The target is a response regulator transcription factor from Ktedonobacterales bacterium, possibly a single domain of it.

Target sequence: MSYPASLTVLVADPDRAQQQIVAECLRSRYQVVAARSIAETVDVIARSRPQILLLELDMPDGDALPLVRKIREERSTQHMIIACVTRRSAIRDKVTGFQAGADDYIVKPINPETFLWRVVLLSRLRQLTY

Starting nanobody, numbered sequentially along the chain: QVQLQESGGGLVQAGSSLRLACAATGSIFSKYVMGWYRQAPGKQRGMVAIISAKGLTTYADSVKGRFTISRDNAKNTVYLQMNSLKPEDTATYYCHATRARDPYDSTDSDDYWGQGTQVTVSS

The predicted pose of the binder on its target:
């Protein structure tokens, strides 16, 4: 029996410790790529074509929320699964994130014991939307 | 090495337009994500507009609809067309080029900045 190739998850986050924690949670099931700014995120999306984006909204080069809207506007990326993974925790921040087109909103700190399974559920969401 | 040189800044009245240009030398321009950033006195440098190697653009909310980023790979130049300028747009504008050399290792990227060009918008 052959399995499909692993899905690629882009972890877009400027915090190196957060990057390491997320990669350790995911590496058993996912190919993980990294970016540390909005500009790097745009570059890696074009080159690696990830299926899942885990996006910190507070980037060193600005607010990443406009990038969420842009991803949804572009035919080539509009079906990418996007989860915001951020310390922004106000109800309005969550509403704005979903209105921009995020599929999930995860307030930091993440729980390393359960984070993989949250991403697995996002993978299933992608499969259901063909 | 990539070297970036901005031009087109100046002093203009509110409501006016300016076109910034950034010429790149010394490397493969067409593979880089290019961007315009700005820094006003007392503020941190922030993204204005980014354009990917394949032409995907994104803008800060404060400039969307007024500013347009474009690139001409044959001339190794990125542009920022700035319309309906406001005093709040007054800043030093910097050209930026970046490329992750290995997406699987976020510590290995090329990252280049220009020297900046001043844009001043009077009321």
């Amino acid at each position: 029996m052959s399995y499909p190739a692993s899905l690629t998850v882009l972890v877009a986050d400027p915090d190196r410790a957060q990057q390491q924690i997320v990669a350790e949670c995911l590496r058993s099931r996912y190919q993980v790529v990294a970016a540390r700014s909005i500009a790097e995120t745009v570059d890696v999306i074009a080159r690696s074509r990830p299926q899942i984006l885990l996006l910190e909204l507070d980037m060193p080069d600005g607010d990443a929320l406009p990038l969420v809207r842009k991803i949804r506007e572009e035919r080539s990326t509009q079906h990418m699964i996007i989860a915001c993974v951020t310390r922004r925790s106000a109800i309005r921040d969550k509403v704005t994130g979903f209105q921009a087109g995020a599929d999930d909103y995860i307030v930091k700190p993440i729980n390393p014991e359960t984070f993989l399974w949250r991403v697995v559920l996002l993978s299933r969401l992608r499969q259901l939307t063909y | 090495q990539v070297q970036l040189q901005e031009s087109g800044g100046g002093l203009v009245q509110a409501g006016s337009s300016l076109r910034l240009a950034c010429a790149a030398t010394g490397s493969i321009f067409s593979k880089y994500v290019m961007g315009w950033y700005r820094q006003a006195p007392g503020k941190q440098r922030g993204m204005v507009a980014i354009i990917s190697a394949k032409g995907l653009t994104t803008y800060a909310d404060s400039v969307k609809g007024r500013f347009t980023i474009s690139r001409d790979n044959a001339k190794n130049t990125v542009y920022l067309q700035m319309n309906s300028l406001k005093p709040e747009d007054t800043a030093t504008y910097y050209c930026h080029a970046t490329r992750a050399r290995d997406p699987y290792d976020s510590t290995d990227s090329d990252d280049y900045w220009g020297q900046g060009t001043q844009v001043t918008v009077s009321s």

All structures and binding outcomes here are computational predictions, and none comes from an assay.

## Round 1: CDR1 and CDR3

The binder mutations are Val33→Trp and Pro103→Gln. Val33 rests on Ala39, Val42 and Asp43 in a target helix. Pro103 packs against the target's Val33, Val44 and Arg47 and shares a backbone hydrogen bond with its strand residue Ala34.

The pair is predicted to weaken binding greatly, so the starting design remains the baseline. No reliable pose emerges. Tryptophan may crowd the helix, or glutamine may sacrifice proline's rigid, nonpolar fit.

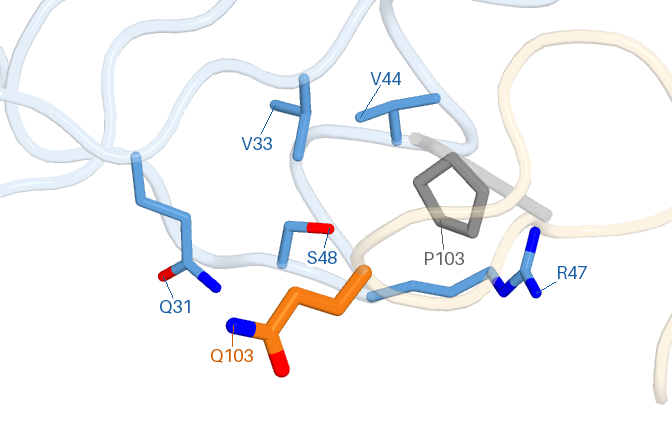
Pro103→Gln laid onto the baseline pose near target Val33, Val44 and Arg47, with the old side chain gray, the new one orange and target residues blue. In every panel, a dashed line is a polar contact in that particular model; a bond that most other predictions lack is treated as absent in the text.

## Round 2: CDR2

The mutation is Leu56→Phe. The binder's leucine lies against target Lys70 and Glu74, at the end of a second helix.

Computationally, the binder carrying Phe56 compares very favorably with the baseline and replaces it. The ring keeps leucine's contacts and also reaches target Val42 and Leu67. It probably covers nonpolar surface between the two helices that leucine leaves open.

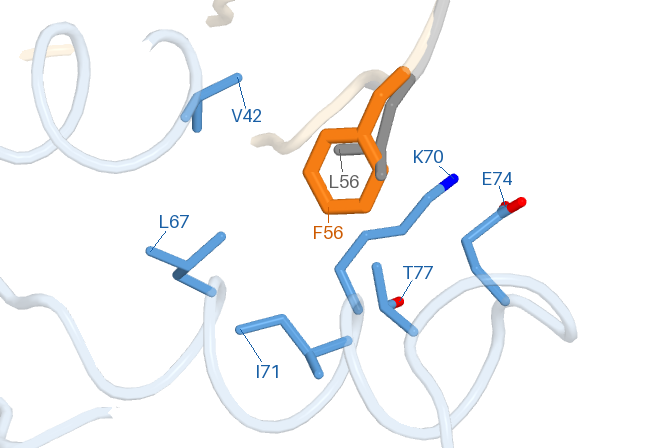
Leu56→Phe among target Val42, Leu67, Lys70, Ile71 and Glu74.

## Round 3: CDR1 and CDR3

The binder takes Ile28→Gly, Ala100→Val and Ser106→Gly. Ile28 has no lasting target contact, Ala100 hydrogen-bonds through its backbone to target Asp43 and Arg47, and Ser106 grazes target Ala34 and Ala35.

With these in place, the binder is expected to bind better, and all three carry forward. Val100 keeps the backbone bonds and adds packing on target Glu40 and Val44, while the glycines make little or no contact. That packing is a plausible cause, though it is not tested alone.

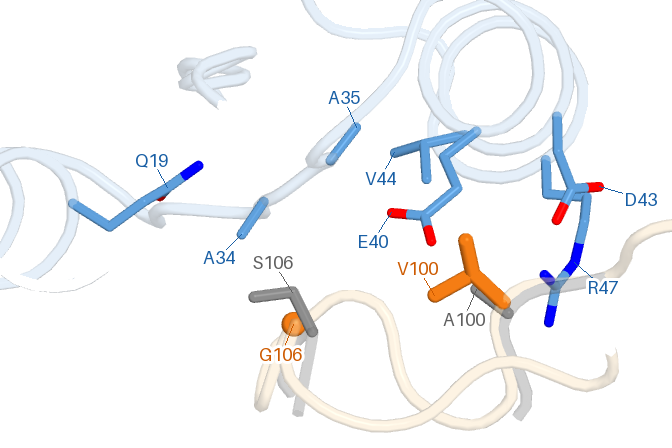
Ala100→Val and Ser106→Gly near target Ala34, Glu40, Asp43, Val44 and Arg47.

## Round 4: CDR2 and CDR3

The binder mutations are Ser52→Arg, Arg99→His and Thr107→Leu. Ser52 and Thr107 brush target Val42 and Arg36, respectively. Arg99 packs against target Arg47 despite their shared positive charge.

The set is predicted to weaken binding sharply and is dropped. The complex has no dependable pose. Any relief of charge repulsion may be outweighed by crowding, especially from an arginine in a serine's space.

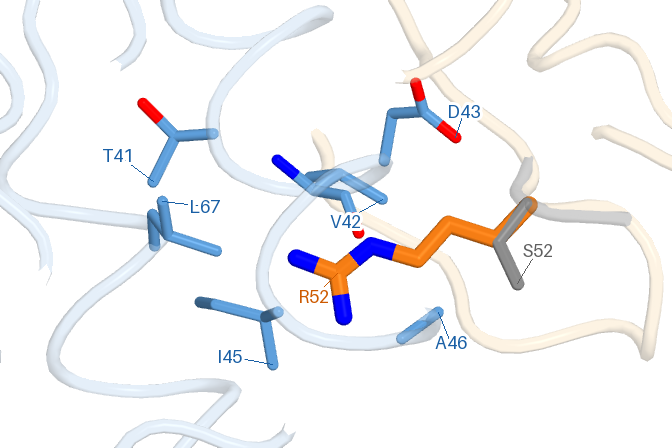
Ser52→Arg laid onto the baseline pose near target Val42, Asp43 and Ala46.

## Round 5: CDR2 and CDR3

The binder takes Phe56→Val and Tyr104→Met. Phe56 spans the two target helices, and Tyr104 rests on the target's strand residue Val33.

In the model, this binder compares very unfavorably with the baseline, which stands. The pose shifts, and neither new residue holds a steady contact. Binder Ile50 also leaves target Ala39, and binder Thr57 loses a hydrogen bond to target Lys70. Valine is probably too short to replace the ring, though methionine may contribute.

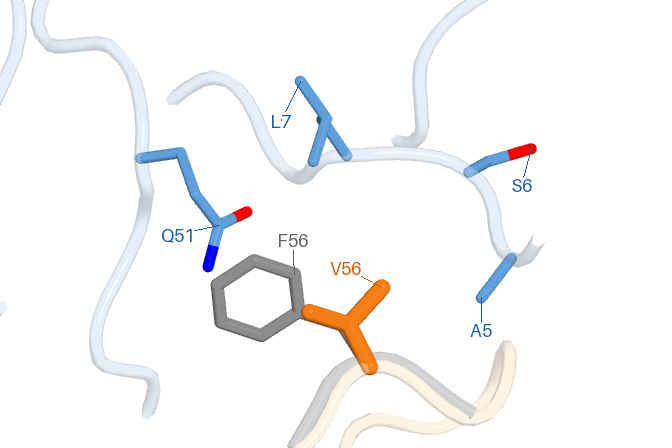
Phe56→Val near target Ala5, Ser6, Leu7 and Gln51, with the old binder laid onto the new pose.

## Round 6: CDR2 and CDR3

The binder mutations are Thr57→Val, Thr58→Arg and Val100→Met. Thr57 hydrogen-bonds to target Lys70 through backbone and side chain, Thr58 packs on that lysine, and Val100 sits against target Glu40 and Val44.

With these changes, predicted binding is far worse, and the baseline stays. No pose is trustworthy. Valine removes a bonding hydroxyl, arginine brings positive charge toward the lysine, and methionine may be too long for its site.

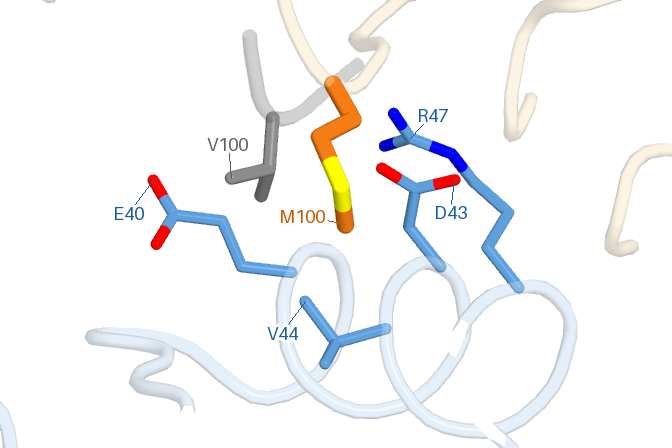
Val100→Met laid onto the baseline pose near target Glu40, Asp43, Val44 and Arg47.

## Round 7: CDR1 and CDR3

The binder takes Val33→Arg, Val100→Ala and Gly106→Leu. Val33 touches target Val42 and Asp43, Val100 packs along the same helix, and Gly106 skims target Ala34 and Arg36.

The combination is predicted to weaken binding greatly and is set aside. The binder finds no settled position. Earlier designs dock with Ala100, so the bulk of Arg33 or Leu106 is the likelier problem.

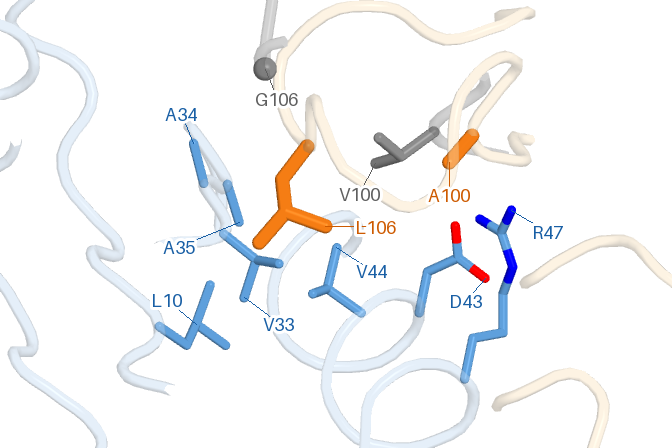
Val100→Ala and Gly106→Leu laid onto the baseline pose near target Ala34, Asp43, Val44 and Arg47.

## Round 8: CDR2

The binder mutations are Thr58→Arg and Tyr59→His. Thr58 leans on target Lys70, while Tyr59 only grazes target Pro66.

Computationally, this binder falls far behind the baseline and is not kept. It has no reliable pose. Arg58 also appears in round 6, which suggests that a long, positive side chain suits this spot poorly, but neither round isolates it.

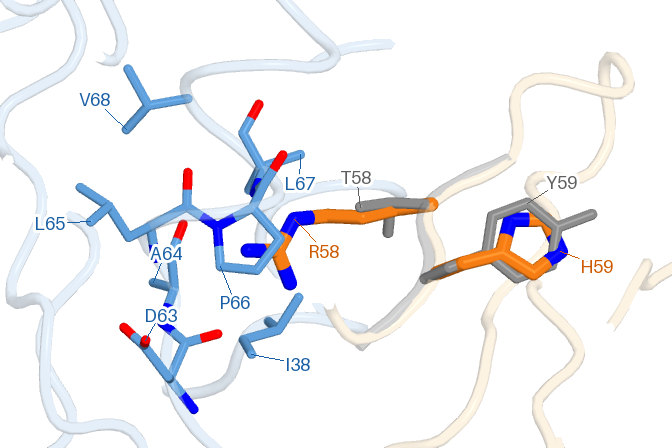
Thr58→Arg and Tyr59→His laid onto the baseline pose near target Asp63, Pro66 and Leu67.

## Round 9: CDR2 and CDR3

The binder takes Thr57→Ser, Val100→Thr and Gly106→Ala. Thr57 bonds to target Lys70, Val100 packs on target Glu40 and Val44, and Gly106 lies loosely by target Ala34 and Arg36.

With these in place, the binder is expected to bind worse, so the baseline holds. Ser57 retains only the backbone bond. Thr100 gains a hydrogen bond to target Asp43 but loses its packing on Glu40. Ala106 packs on both target neighbors and bonds to Arg36 through its backbone. The gains apparently fail to cover the losses.

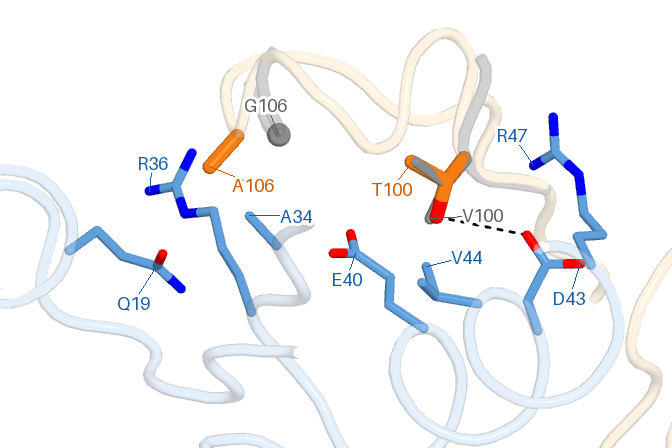
Val100→Thr and Gly106→Ala near target Ala34, Arg36, Glu40, Asp43 and Val44.

## Round 10: CDR2 and CDR3

The binder mutations are Ile50→Val, Arg99→Lys and Pro103→Ile. Ile50 covers target Ile38, Ala39 and Val42, and Arg99 lies against target Arg47. Pro103 packs on target Val33 and Val44 and bonds to the Ala34 backbone.

These mutations are predicted to weaken binding severely and are dropped. No convincing pose forms. Valine may underfill the nonpolar patch, and losing proline may loosen CDR3, as suspected in round 1.

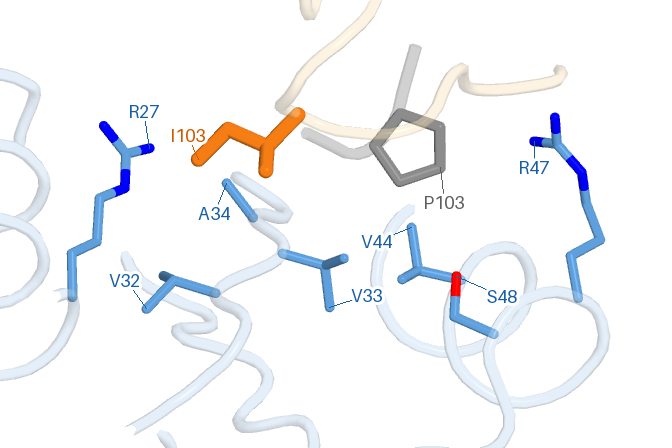
Pro103→Ile laid onto the baseline pose near target Val33, Ala34, Val44 and Arg47.

## Round 11: CDR2 and CDR3

The binder takes Thr57→Tyr, Val100→Ile and Ser109→Ala. Thr57 hydrogen-bonds to target Lys70, Val100 packs on target Glu40 and Val44, and Ser109 hydrogen-bonds to Glu40.

In the model, this binder compares unfavorably with the baseline, which remains. Tyr57 and Ala109 now only pack against their partners. Ile100 reaches target Ala35 as well, and binder Thr107 gains a backbone bond to target Arg36. The hydrogen bonds lost at 57 and 109 probably matter more than these additions.

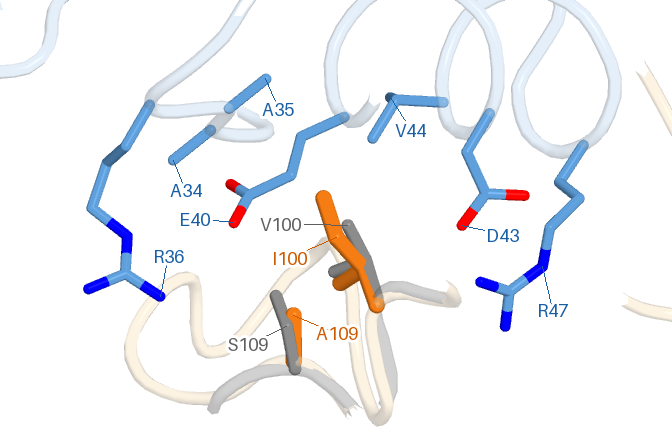
Val100→Ile and Ser109→Ala near target Ala35, Arg36, Glu40 and Val44.

## Round 12: CDR2 and CDR3

The binder mutations are Ile50→Gln, Tyr59→Trp and Thr98→Ile. Ile50 sits on target Ile38, Ala39 and Val42, Tyr59 brushes target Pro66, and Thr98 touches target Ala39.

With all three, predicted binding is much worse, and none is kept. The pose is unresolved. A polar amide on the nonpolar patch is one plausible cause, and the larger residues at 59 and 98 may add strain.

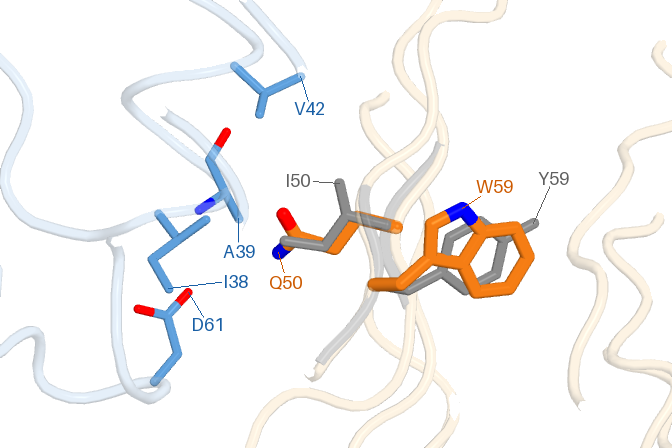
Ile50→Gln and Tyr59→Trp laid onto the baseline pose near target Ile38, Ala39, Val42 and Asp61.

## Round 13: CDR2

The mutation is Ile50→Met, again at the binder residue covering target Ile38, Ala39 and Val42.

Ile50→Met is predicted to weaken binding greatly, leaving the baseline unchanged. The pose shifts, and Met50 packs on target Asp61 instead. The binder's framework Tyr37 loses its hydrogen bond to that aspartate, and its Val33 slides from target Val42 and Asp43 to Glu40. Nonpolar character alone seems insufficient here, with the patch likely favoring a compact, branched shape.

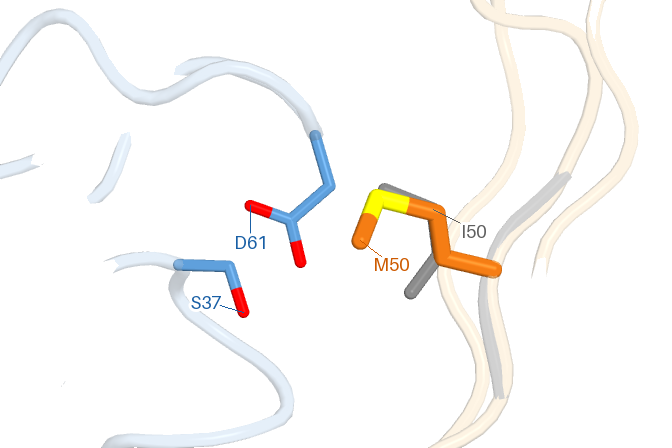
Ile50→Met near target Ser37 and Asp61, with the old binder laid onto the new pose.

## Round 14: CDR2 and CDR3

The binder takes Ile50→Leu and Tyr104→Phe. Ile50 occupies the same nonpolar patch, and Tyr104 rests on target Val33.

Computationally, this binder binds comparably to the baseline, which is retained. Leu50 keeps target Ile38 and Ala39 but misses Val42, while Phe104 touches target Gln31 and Val33. Branched leucine seems an adequate substitute and the tyrosine hydroxyl dispensable, although opposing effects could cancel.

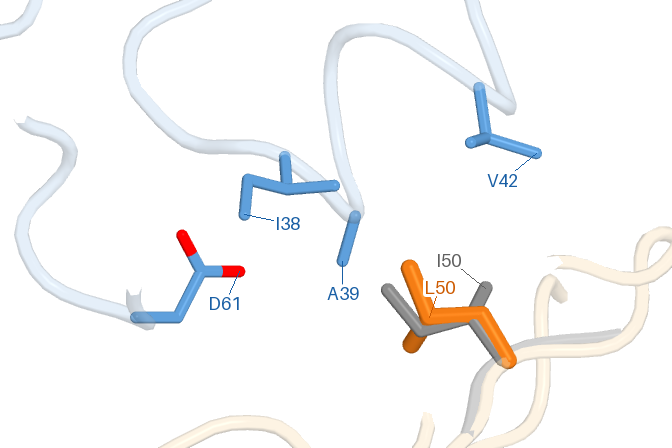
Ile50→Leu beside target Ile38, Ala39, Val42 and Asp61.

## Round 15: CDR2 and CDR3

The binder mutations are Phe56→Asn and Tyr104→Phe. Phe56 packs on target Val42, Leu67, Lys70 and Glu74, and Tyr104 on target Val33.

With this pair in place, the binder is expected to bind far worse, and the baseline stands. No dependable pose is found. Since Phe104 is tolerated in round 14, suspicion falls on asparagine, which is probably too small and polar to replace the ring.

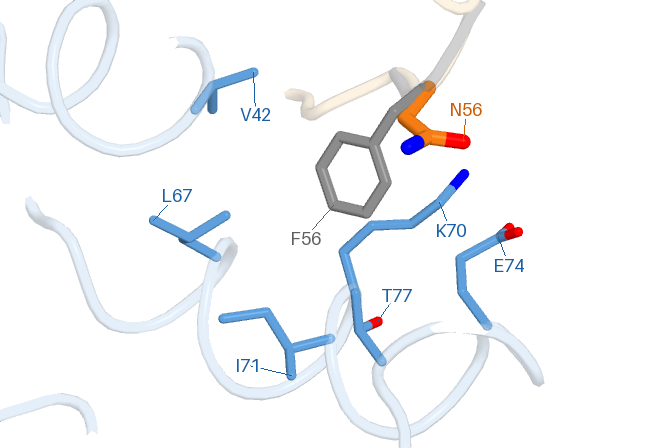
Phe56→Asn laid onto the baseline pose near target Val42, Leu67, Lys70 and Glu74.

## Round 16: CDR2 and CDR3

The binder takes Ser52→Asn, Phe56→Tyr and Gly106→Asn. Ser52 grazes target Val42, Phe56 bridges the target helices, and Gly106 skims target Ala34 and Arg36.

The set is predicted to weaken binding sharply and is dropped. The binder moves, placing Tyr56 on target Ala5, Ser6, Leu7 and Gln51. Asn52 bonds to target Ser6, Thr8 and Gln31, and Asn106 to target Arg36. Tyrosine's hydroxyl may be unwelcome between the helices, or either asparagine may disturb the original fit.

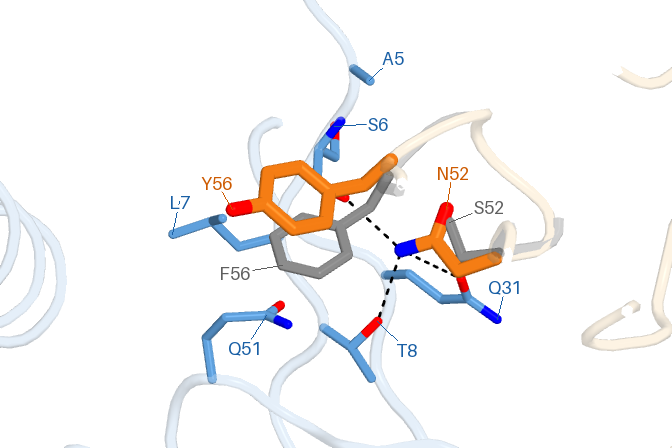
Phe56→Tyr and Ser52→Asn near target Ser6, Leu7, Thr8, Gln31 and Gln51, with the old binder laid onto the new pose.

## Round 17: CDR3

The mutation is Ser109→Gly. The binder's serine hydrogen-bonds to target Glu40.

In the model, the binder carrying Gly109 compares very unfavorably with the baseline and is not kept. Glycine makes no lasting contact. Losing the bond probably hurts, and added loop flexibility may explain why the drop exceeds that of round 11, where alanine still touches the glutamate.

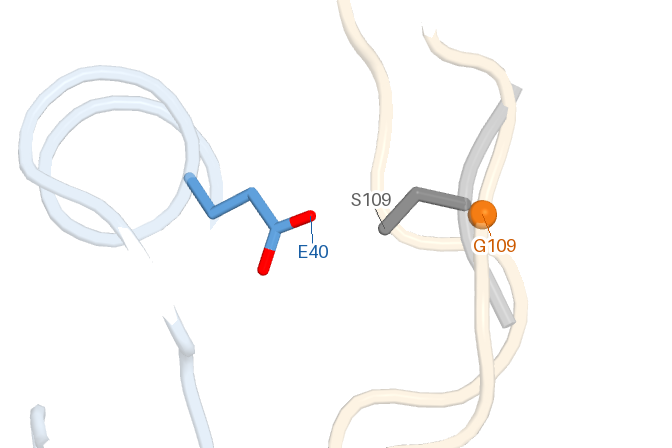
Ser109→Gly beside target Glu40.

## Round 18: CDR1 and CDR3

The binder mutations are Val33→Thr and Thr98→Val. Val33 packs on target Val42 and Asp43, and Thr98 on target Ala39.

With both in place, predicted binding is better, and this design becomes the baseline. Thr33 keeps its packing and adds a hydrogen bond to Asp43, while Val98 stays on Ala39. Binder Lys54 now bonds to the backbone of target Ala46, and binder Phe56 reaches target Ile71. Both swaps preserve shape and plausibly match polarity to the partner better, though their effects cannot be separated.

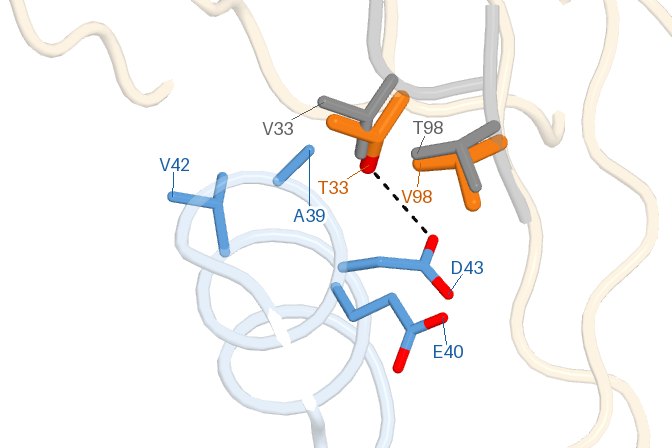
Val33→Thr and Thr98→Val against target Ala39, Glu40, Val42 and Asp43.

## The resulting design

The best design carries Ile28→Gly, Val33→Thr, Leu56→Phe, Thr98→Val, Ala100→Val and Ser106→Gly. It is predicted to bind far better than the starting nanobody, with a confidently modelled interface.

Final sequence: QVQLQESGGGLVQAGSSLRLACAATGSGFSKYTMGWYRQAPGKQRGMVAIISAKGFTTYADSVKGRFTISRDNAKNTVYLQMNSLKPEDTATYYCHAVRVRDPYDGTDSDDYWGQGTQVTVSS

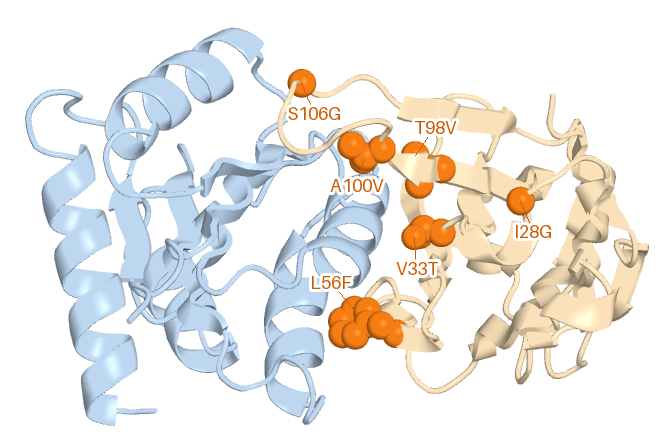
The whole final complex, with the target pale blue, the binder pale orange and side chains that differ from the start as orange spheres.

## What the predictions favor

The predictions favor close nonpolar packing on the target's two helices. The clearest evidence, from single mutations, supports phenylalanine at binder position 56, against target Val42, Leu67 and Lys70, and a branched residue such as isoleucine at 50, over target Ile38, Ala39 and Val42. Valines at 98 and 100 and proline at 103 also appear suitable, though they are tested only in combinations.

Small hydroxyl residues suit the charged surface nearby. Binder Ser109 pairs with target Glu40, the best supported case, while Thr57 pairs with target Lys70 and Thr33 with target Asp43. The framework contributes untested contacts: binder Tyr37 and Met47 hold target Asp61, and binder Asp61 and Lys64 form salt bridges with target Arg69 and Glu73.

The predictions disfavor methionine at 50 and glycine at 109. Less directly, they argue against small or polar residues at 56, bulky ones at 33, arginine at 52 or 58, and replacing Thr57 or Pro103.